User: The target is a Streptomyces DNA primase/polymerase bifunctional N-terminal domain-containing protein.

Target sequence: MATTDRRATTLALAHALSAAEHGLAVLPLSRTKLPALRSPHHGDRGPVCHGACGRLGHGVYDASSDPARVRAMFAAAPWATGYGIACGLPPYHLIGVDLDTKSGTDAPAALRELGLRHRFTVPRTVVVLTPSGGRHLWLTGPPDVVVPNSAGRLAPGIDIRGAGGYLVGPGSRTDHGVYSTAPGTAHLPPAACPPALLRLLLPPPRPARHPAPAHTGHGLVHFVLTAHEGQRNTRLFWAACRAYENGIGPALATPLTEAARHTGLPEHEARATIASAARMTGHRP

Starting binder: MRRRRRRLSEEDRRDAARRIWYYLAHIYENPGALGDSDDDYDDFDGDDDLFLDYLSEQLVENAFELLFLFMGVDDYEEAEEIFEDALYRFRRRR

Structure prediction before any mutation:
Amino acid sequence: MATTDRRATTLALAHALSAAEHGLAVLPLSRTKLPALRSPHHGDRGPVCHGACGRLGHGVYDASSDPARVRAMFAAAPWATGYGIACGLPPYHLIGVDLDTKSGTDAPAALRELGLRHRFTVPRTVVVLTPSGGRHLWLTGPPDVVVPNSAGRLAPGIDIRGAGGYLVGPGSRTDHGVYSTAPGTAHLPPAACPPALLRLLLPPPRPARHPAPAHTGHGLVHFVLTAHEGQRNTRLFWAACRAYENGIGPALATPLTEAARHTGLPEHEARATIASAARMTGHRP
Amino acid sequence: MRRRRRRLSEEDRRDAARRIWYYLAHIYENPGALGDSDDDYDDFDGDDDLFLDYLSEQLVENAFELLFLFMGVDDYEEAEEIFEDALYRFRRRR
Repeated sequence: MATTDRRATTLALAHALSAAEHGLAVLPLSRTKLPALRSPHHGDRGPVCHGACGRLGHGVYDASSDPARVRAMFAAAPWATGYGIACGLPPYHLIGVDLDTKSGTDAPAALRELGLRHRFTVPRTVVVLTPSGGRHLWLTGPPDVVVPNSAGRLAPGIDIRGAGGYLVGPGSRTDHGVYSTAPGTAHLPPAACPPALLRLLLPPPRPARHPAPAHTGHGLVHFVLTAHEGQRNTRLFWAACRAYENGIGPALATPLTEAARHTGLPEHEARATIASAARMTGHRP
Repeated sequence: MRRRRRRLSEEDRRDAARRIWYYLAHIYENPGALGDSDDDYDDFDGDDDLFLDYLSEQLVENAFELLFLFMGVDDYEEAEEIFEDALYRFRRRR
């Protein structure tokens, strides 16, 4: 075990240094795909620190293309068997398109469907094959645009890695296997994200700060009814929390459950979610 | 071209942070609520800090969108500050 881990760490560092040489900002990852270094601020009070203190352990904010920094990170994390490539940073402003096929979804087909509907094609670019049979596509974004992370917002099985996120680098070893570059794509530069796709990746327009209708009984039910895939449980939870805080939790439990079911959330899950919201806000379900 | 907006009042900021705290608690107890997630607490060998680092990454976009749509936040820096404050408080919940 120790000998295997040392070899995997040496290989991970070599891959990370190669990525850094091409201008990618990298960080060490554990066998579980998480940043390998622990936060130096565990248990501390204070403002958010993304590395201003000068210490390591700030997750994706540790990421660097400086070989001395990269070596220092891996020296501090001898258990690291992979590396992450930070997204949303200069010079590439990487956008990772994570196409997951694990749950029986056909994420590549879903992306093609989006392209037909919104009039874009996925450009030829770097593709990383995941151990579970999925794919990561590397795209670049404009320097003046912040693309956020998202899970399932575009379609089931499509996750986006943007600012504050990272992709598992090719050559990384994890508990599920090795990430590798798809044949014929290793030499390609990351391709520019099509403008039509970029527009889909950006958050919706910010609403005016106006709490009244969205925080009433009818507004809360509507908020749940309009949930996107991947937001159904989340929206129900937030709506139920507000309903209980406003003293209308019991009265809204049935309409909220029915709204969630309309979006495809199983009734058992909807009821459990509302009960969780009641508990979190100090009320009985 | 982004227009500078006033930040939330302290009361509104505390309410937003409390909402994120509730959301973190909910997902922590029910990781499958993130949809297709195949990750759970057992994958992290009981390391609560690593698990919370992972959860924060997986749910940050939903949290920011809901802060924007539901809580009146209109600045990514403020949304990040609220989220990180809630996460910090959540780590200390024990």

All structures and changes in binding here come from computation, not measurement.

The first variant changes the binder's D to E at position 15, in helix 1, where D15 has no consistent target contact. What happens?

Expert: Predicted affinity is about the same, so the starting design remains the incumbent. E15 lies near the like-charged target E245, and salt bridges to target R38 and R153 disappear elsewhere, with no evident net cost.

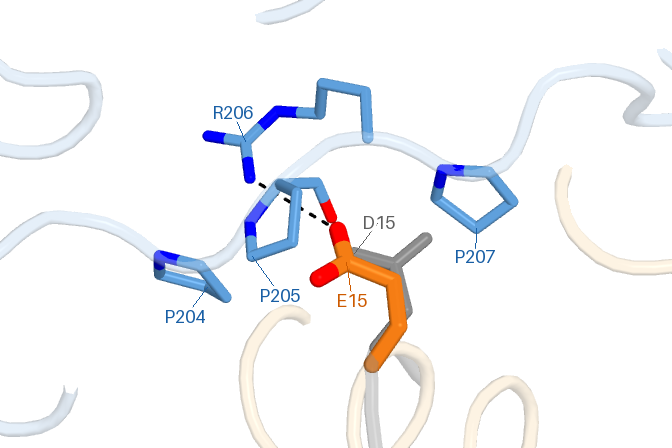
D to E at position 15, with the old side chain gray, the new one orange, and target P204, P205, R206 and P207 blue. Each close-up shows one of several predicted models, with close polar atoms joined by dashes; the text counts only contacts that most of the models share.

User: Binder R6 sits in a loop near another positive charge, target R209. What about R to V at position 6?

Expert: The mutation is predicted to be harmless, but brings no gain and is not kept. Valine only grazes R209, and the result suggests that the repulsion matters little.

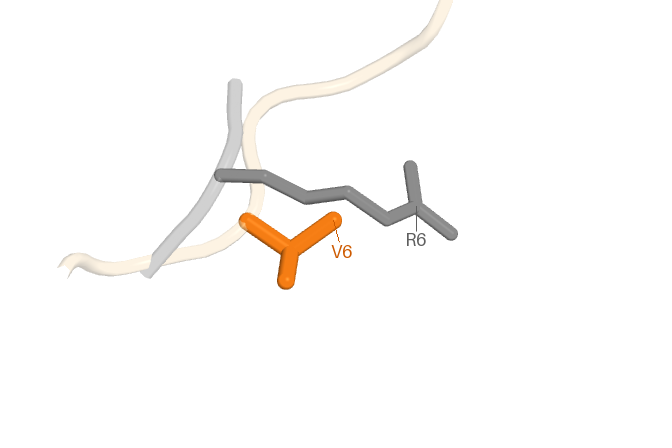
R to V at position 6, with no target residue near enough to show.

User: In helix 1, binder Y23 hydrogen-bonds to target T234 and rests against it and F237. How does Y to R at position 23 fare?

Expert: It is predicted to impair binding, so tyrosine stays. The variant cannot be placed reliably on the target, leaving its contacts unknown. A flexible, charged chain probably substitutes poorly for a ring that both packs and positions a hydroxyl.

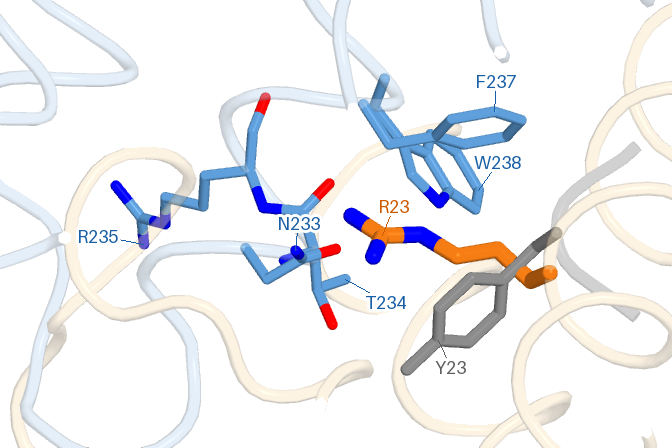
Y to R at position 23, overlaid on the earlier pose beside target N233, T234, F237 and W238.

User: Binder L66, in helix 3, touches target F223, T234 and W238. What does L to M at position 66 do?

Expert: Predicted affinity is far higher, and this variant becomes the incumbent. Methionine keeps those partners and also reaches target R235 as the binder shifts. Its longer, unbranched chain may fit better against the aromatic rings.

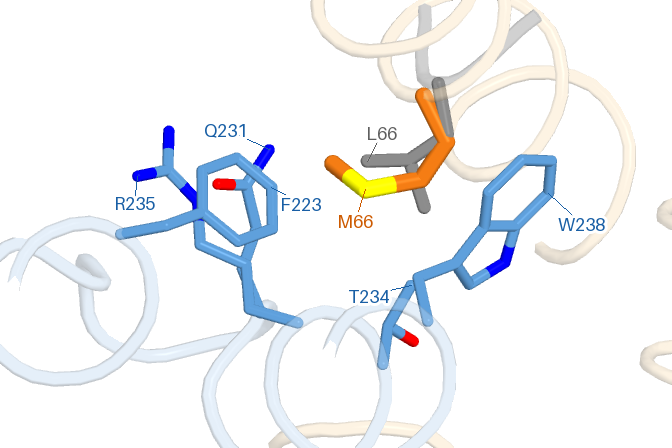
L to M at position 66, among target F223, Q231, T234, R235 and W238.

User: With binder M66 against target F223, T234, R235 and W238, what about M to W at position 66?

Expert: This variant is predicted to bind far more weakly, and methionine is retained. No trustworthy pose emerges. Given that leucine and methionine both fit, the rigid indole is plausibly too bulky for the site.

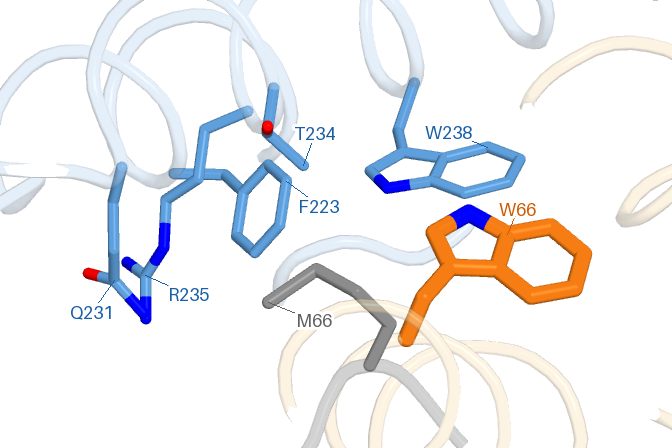
M to W at position 66, among target F223, Q231, T234, R235 and W238.

User: In the incumbent, Y88 of helix 4 leans on target R45. What follows from Y to L at position 88?

Expert: Predicted binding is essentially unchanged, so the incumbent stands. The pose shifts and leucine finds no lasting partner, suggesting that the tyrosine's contact is dispensable.

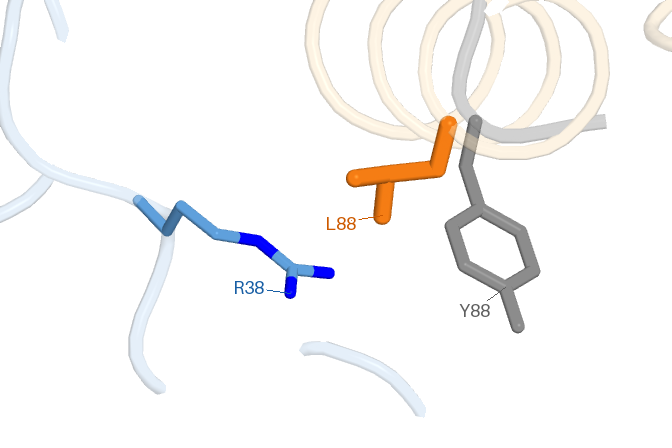
Y to L at position 88, shown with target R38.

User: One variant combines F to Y at position 68, in helix 3, with E to W at position 80, in helix 4. Binder F68 lies against target P204, while binder E80 just brushes target Y61. What is the result?

Expert: The modelled interface improves, and both mutations enter the incumbent. In a shifted pose, Y68 meets target R206 and hydrogen-bonds to the backbone of target P207, while W80 only skims target V48. The new hydrogen bond is a possible explanation, but neither mutation is tested alone, so neither can take the credit.

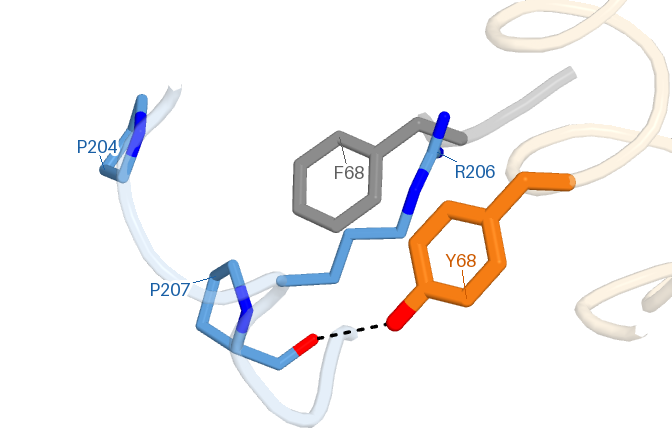
F to Y at position 68, beside target P204, R206 and P207.

User: Binder F70, in helix 3, packs against target F223, W238 and R242. How about F to V at position 70?

Expert: Predicted affinity is lower, so F70 stays. The binder adopts a different pose, in which valine touches F223 and W238 but not R242. It is probably too short to cover the same surface.

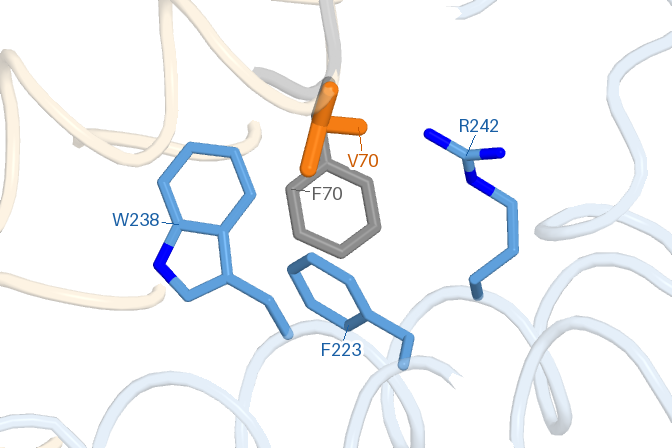
F to V at position 70, with target F223, W238 and R242.

User: And F to Y at position 70, starting from those same phenylalanine contacts?

Expert: The modelled interface deteriorates sharply, and the variant is dropped. Tyrosine keeps the ring's partners and adds target A214 and L220, while binder D40 loses its salt bridge to target K102. One possible cause is burial of the hydroxyl without a hydrogen-bond partner. Touching more residues need not mean fitting better.

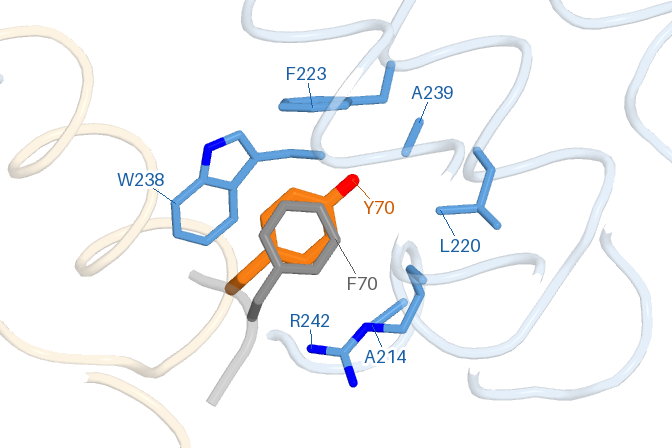
F to Y at position 70, with target A214, L220, F223, W238 and R242.

User: What about G to H at position 35 together with R to Y at position 91? Binder G35, in a loop, has no regular partner, and R91 in helix 4 hardly reaches target H42.

Expert: The pair is predicted to be harmful and is not carried forward. Neither new side chain holds a target contact, so local interactions do not explain the result. The binder shifts, gaining some contacts and losing others, including its D49 hydrogen bond to H42.

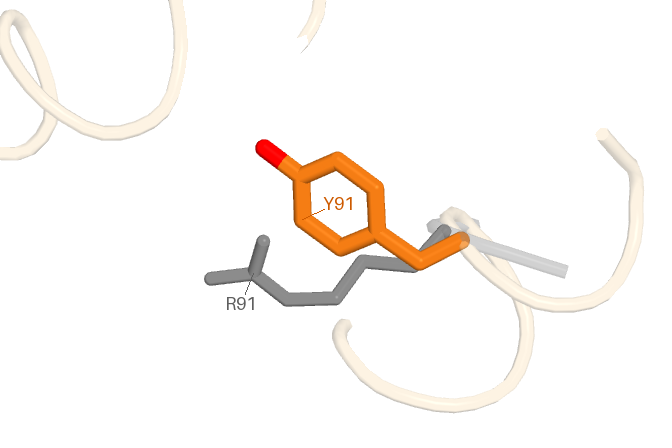
R to Y at position 91, with no target residue close enough to draw.

User: Binder R19, in helix 1, lies on target W238 and forms a salt bridge with target E245, though the target's positive R242 is close. What does R to W at position 19 give?

Expert: The variant is predicted to bind more weakly, so arginine remains. Tryptophan contacts target W238, C241 and R242, and binder R18 takes over the bridge to E245. The shifted pose loses bridges to target K102 and R38, so accommodating the ring may cost more than its packing returns.

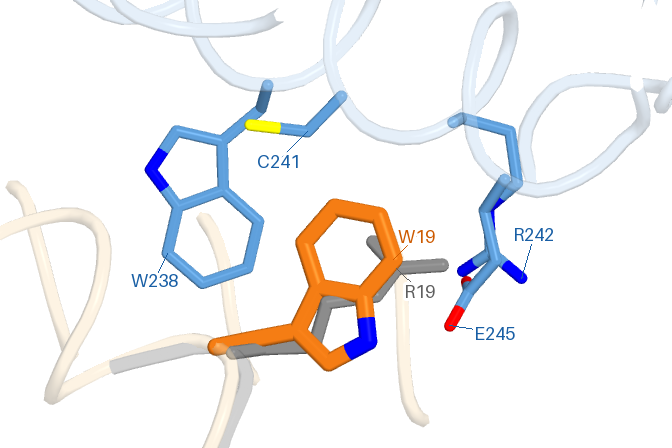
R to W at position 19, near target W238, C241, R242 and E245.

User: On the same helix, binder Y22 touches target F237, M280 and T281. How does Y to R at position 22 fare?

Expert: It is predicted to improve binding, giving a new incumbent. R22 keeps the M280 contact and forms a salt bridge with target E245. The pose shifts, bringing binder F70 against target P213 and losing the bridges to target K102 and R38. Pairing with E245 plausibly outweighs the lost aromatic packing.

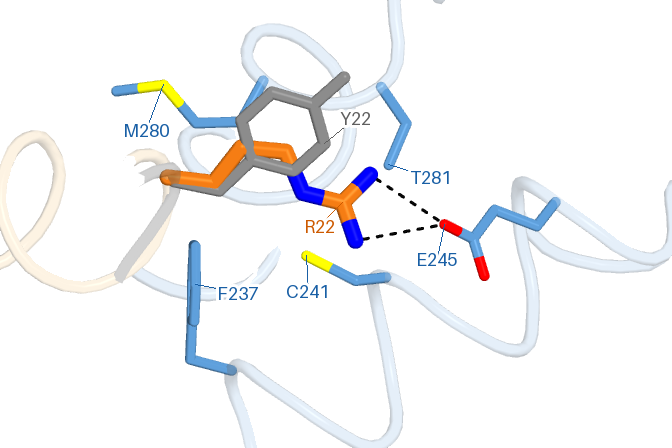
Y to R at position 22, near target F237, C241, E245, M280 and T281.

User: What if helix 1 takes R to S at position 19 and A to D at position 25? Binder R19 engages target W238 and E245, and binder A25 rests on target M280.

Expert: Predicted affinity is lower, and the incumbent holds. S19 still touches W238 and D25 still touches M280, but position 19 loses its salt bridge. Either that loss or a carboxylate against nonpolar methionine could be responsible, and this variant cannot separate them.

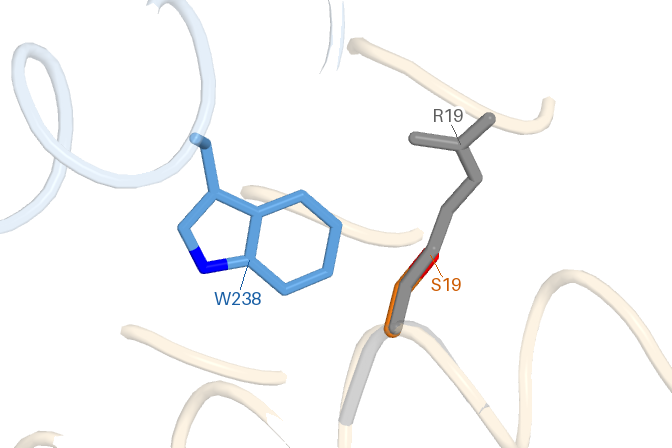
R to S at position 19, beside target W238.

User: In the incumbent, neither R5 in a loop nor Y88 in helix 4 has a stable target contact. What comes of R to F at position 5 with Y to D at position 88?

Expert: Together they are predicted to be neutral, and neither is kept. F5 finds no steady partner, while D88 touches and hydrogen-bonds to target H42. The shifted binder also reaches target P47 and V48, apparently with little net benefit.

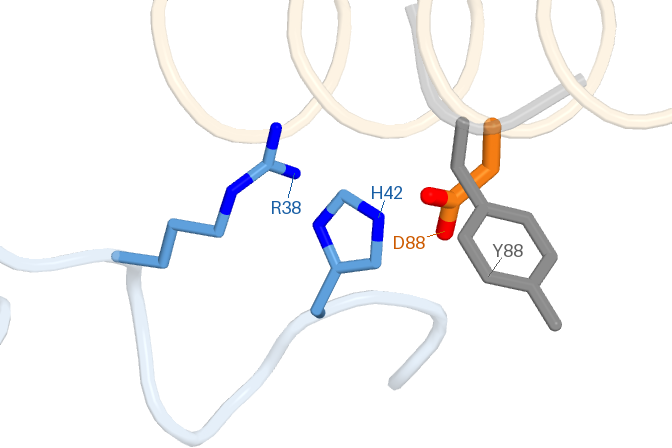
Y to D at position 88, with target R38 and H42.

User: Which design is best overall, and what does this target want from a binder?

Expert: The best carries L to M at position 66, F to Y at position 68, E to W at position 80 and Y to R at position 22. It is predicted to bind far more tightly than the start, and its interface is modelled with confidence.

Final binder: MRRRRRRLSEEDRRDAARRIWRYLAHIYENPGALGDSDDDYDDFDGDDDLFLDYLSEQLVENAFEMLYLFMGVDDYEEAWEIFEDALYRFRRRR

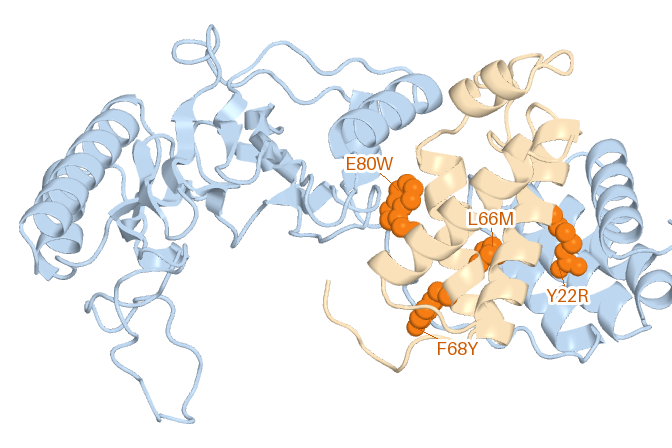
The final complex, with the target pale blue, the binder pale orange and side chains that differ from the start as orange spheres.

The predictions favor nonpolar side chains of well-matched size on binder helix 3, against target F223 and W238: flexible methionine at 66 and phenylalanine at 70. Nearby, binder N62 and E65 hydrogen-bond to target T234 and Q231 respectively, though neither is varied. Binder Y68 and W80 are supported only as a pair, and neither is among the final interface contacts.

On helix 1, they favor arginines at 19 and 22, facing target E245, and tyrosine at 23, against target T234, F237 and W238. Binder H26, also unvaried, hydrogen-bonds to target N233 and S276.

They argue against tryptophan at 19 or 66, arginine at 23, and valine or especially tyrosine at 70, as well as the binder pairs S19 with D25 and H35 with Y91. The mutations tried at 5, 6, 15 and 88 leave predicted affinity about the same.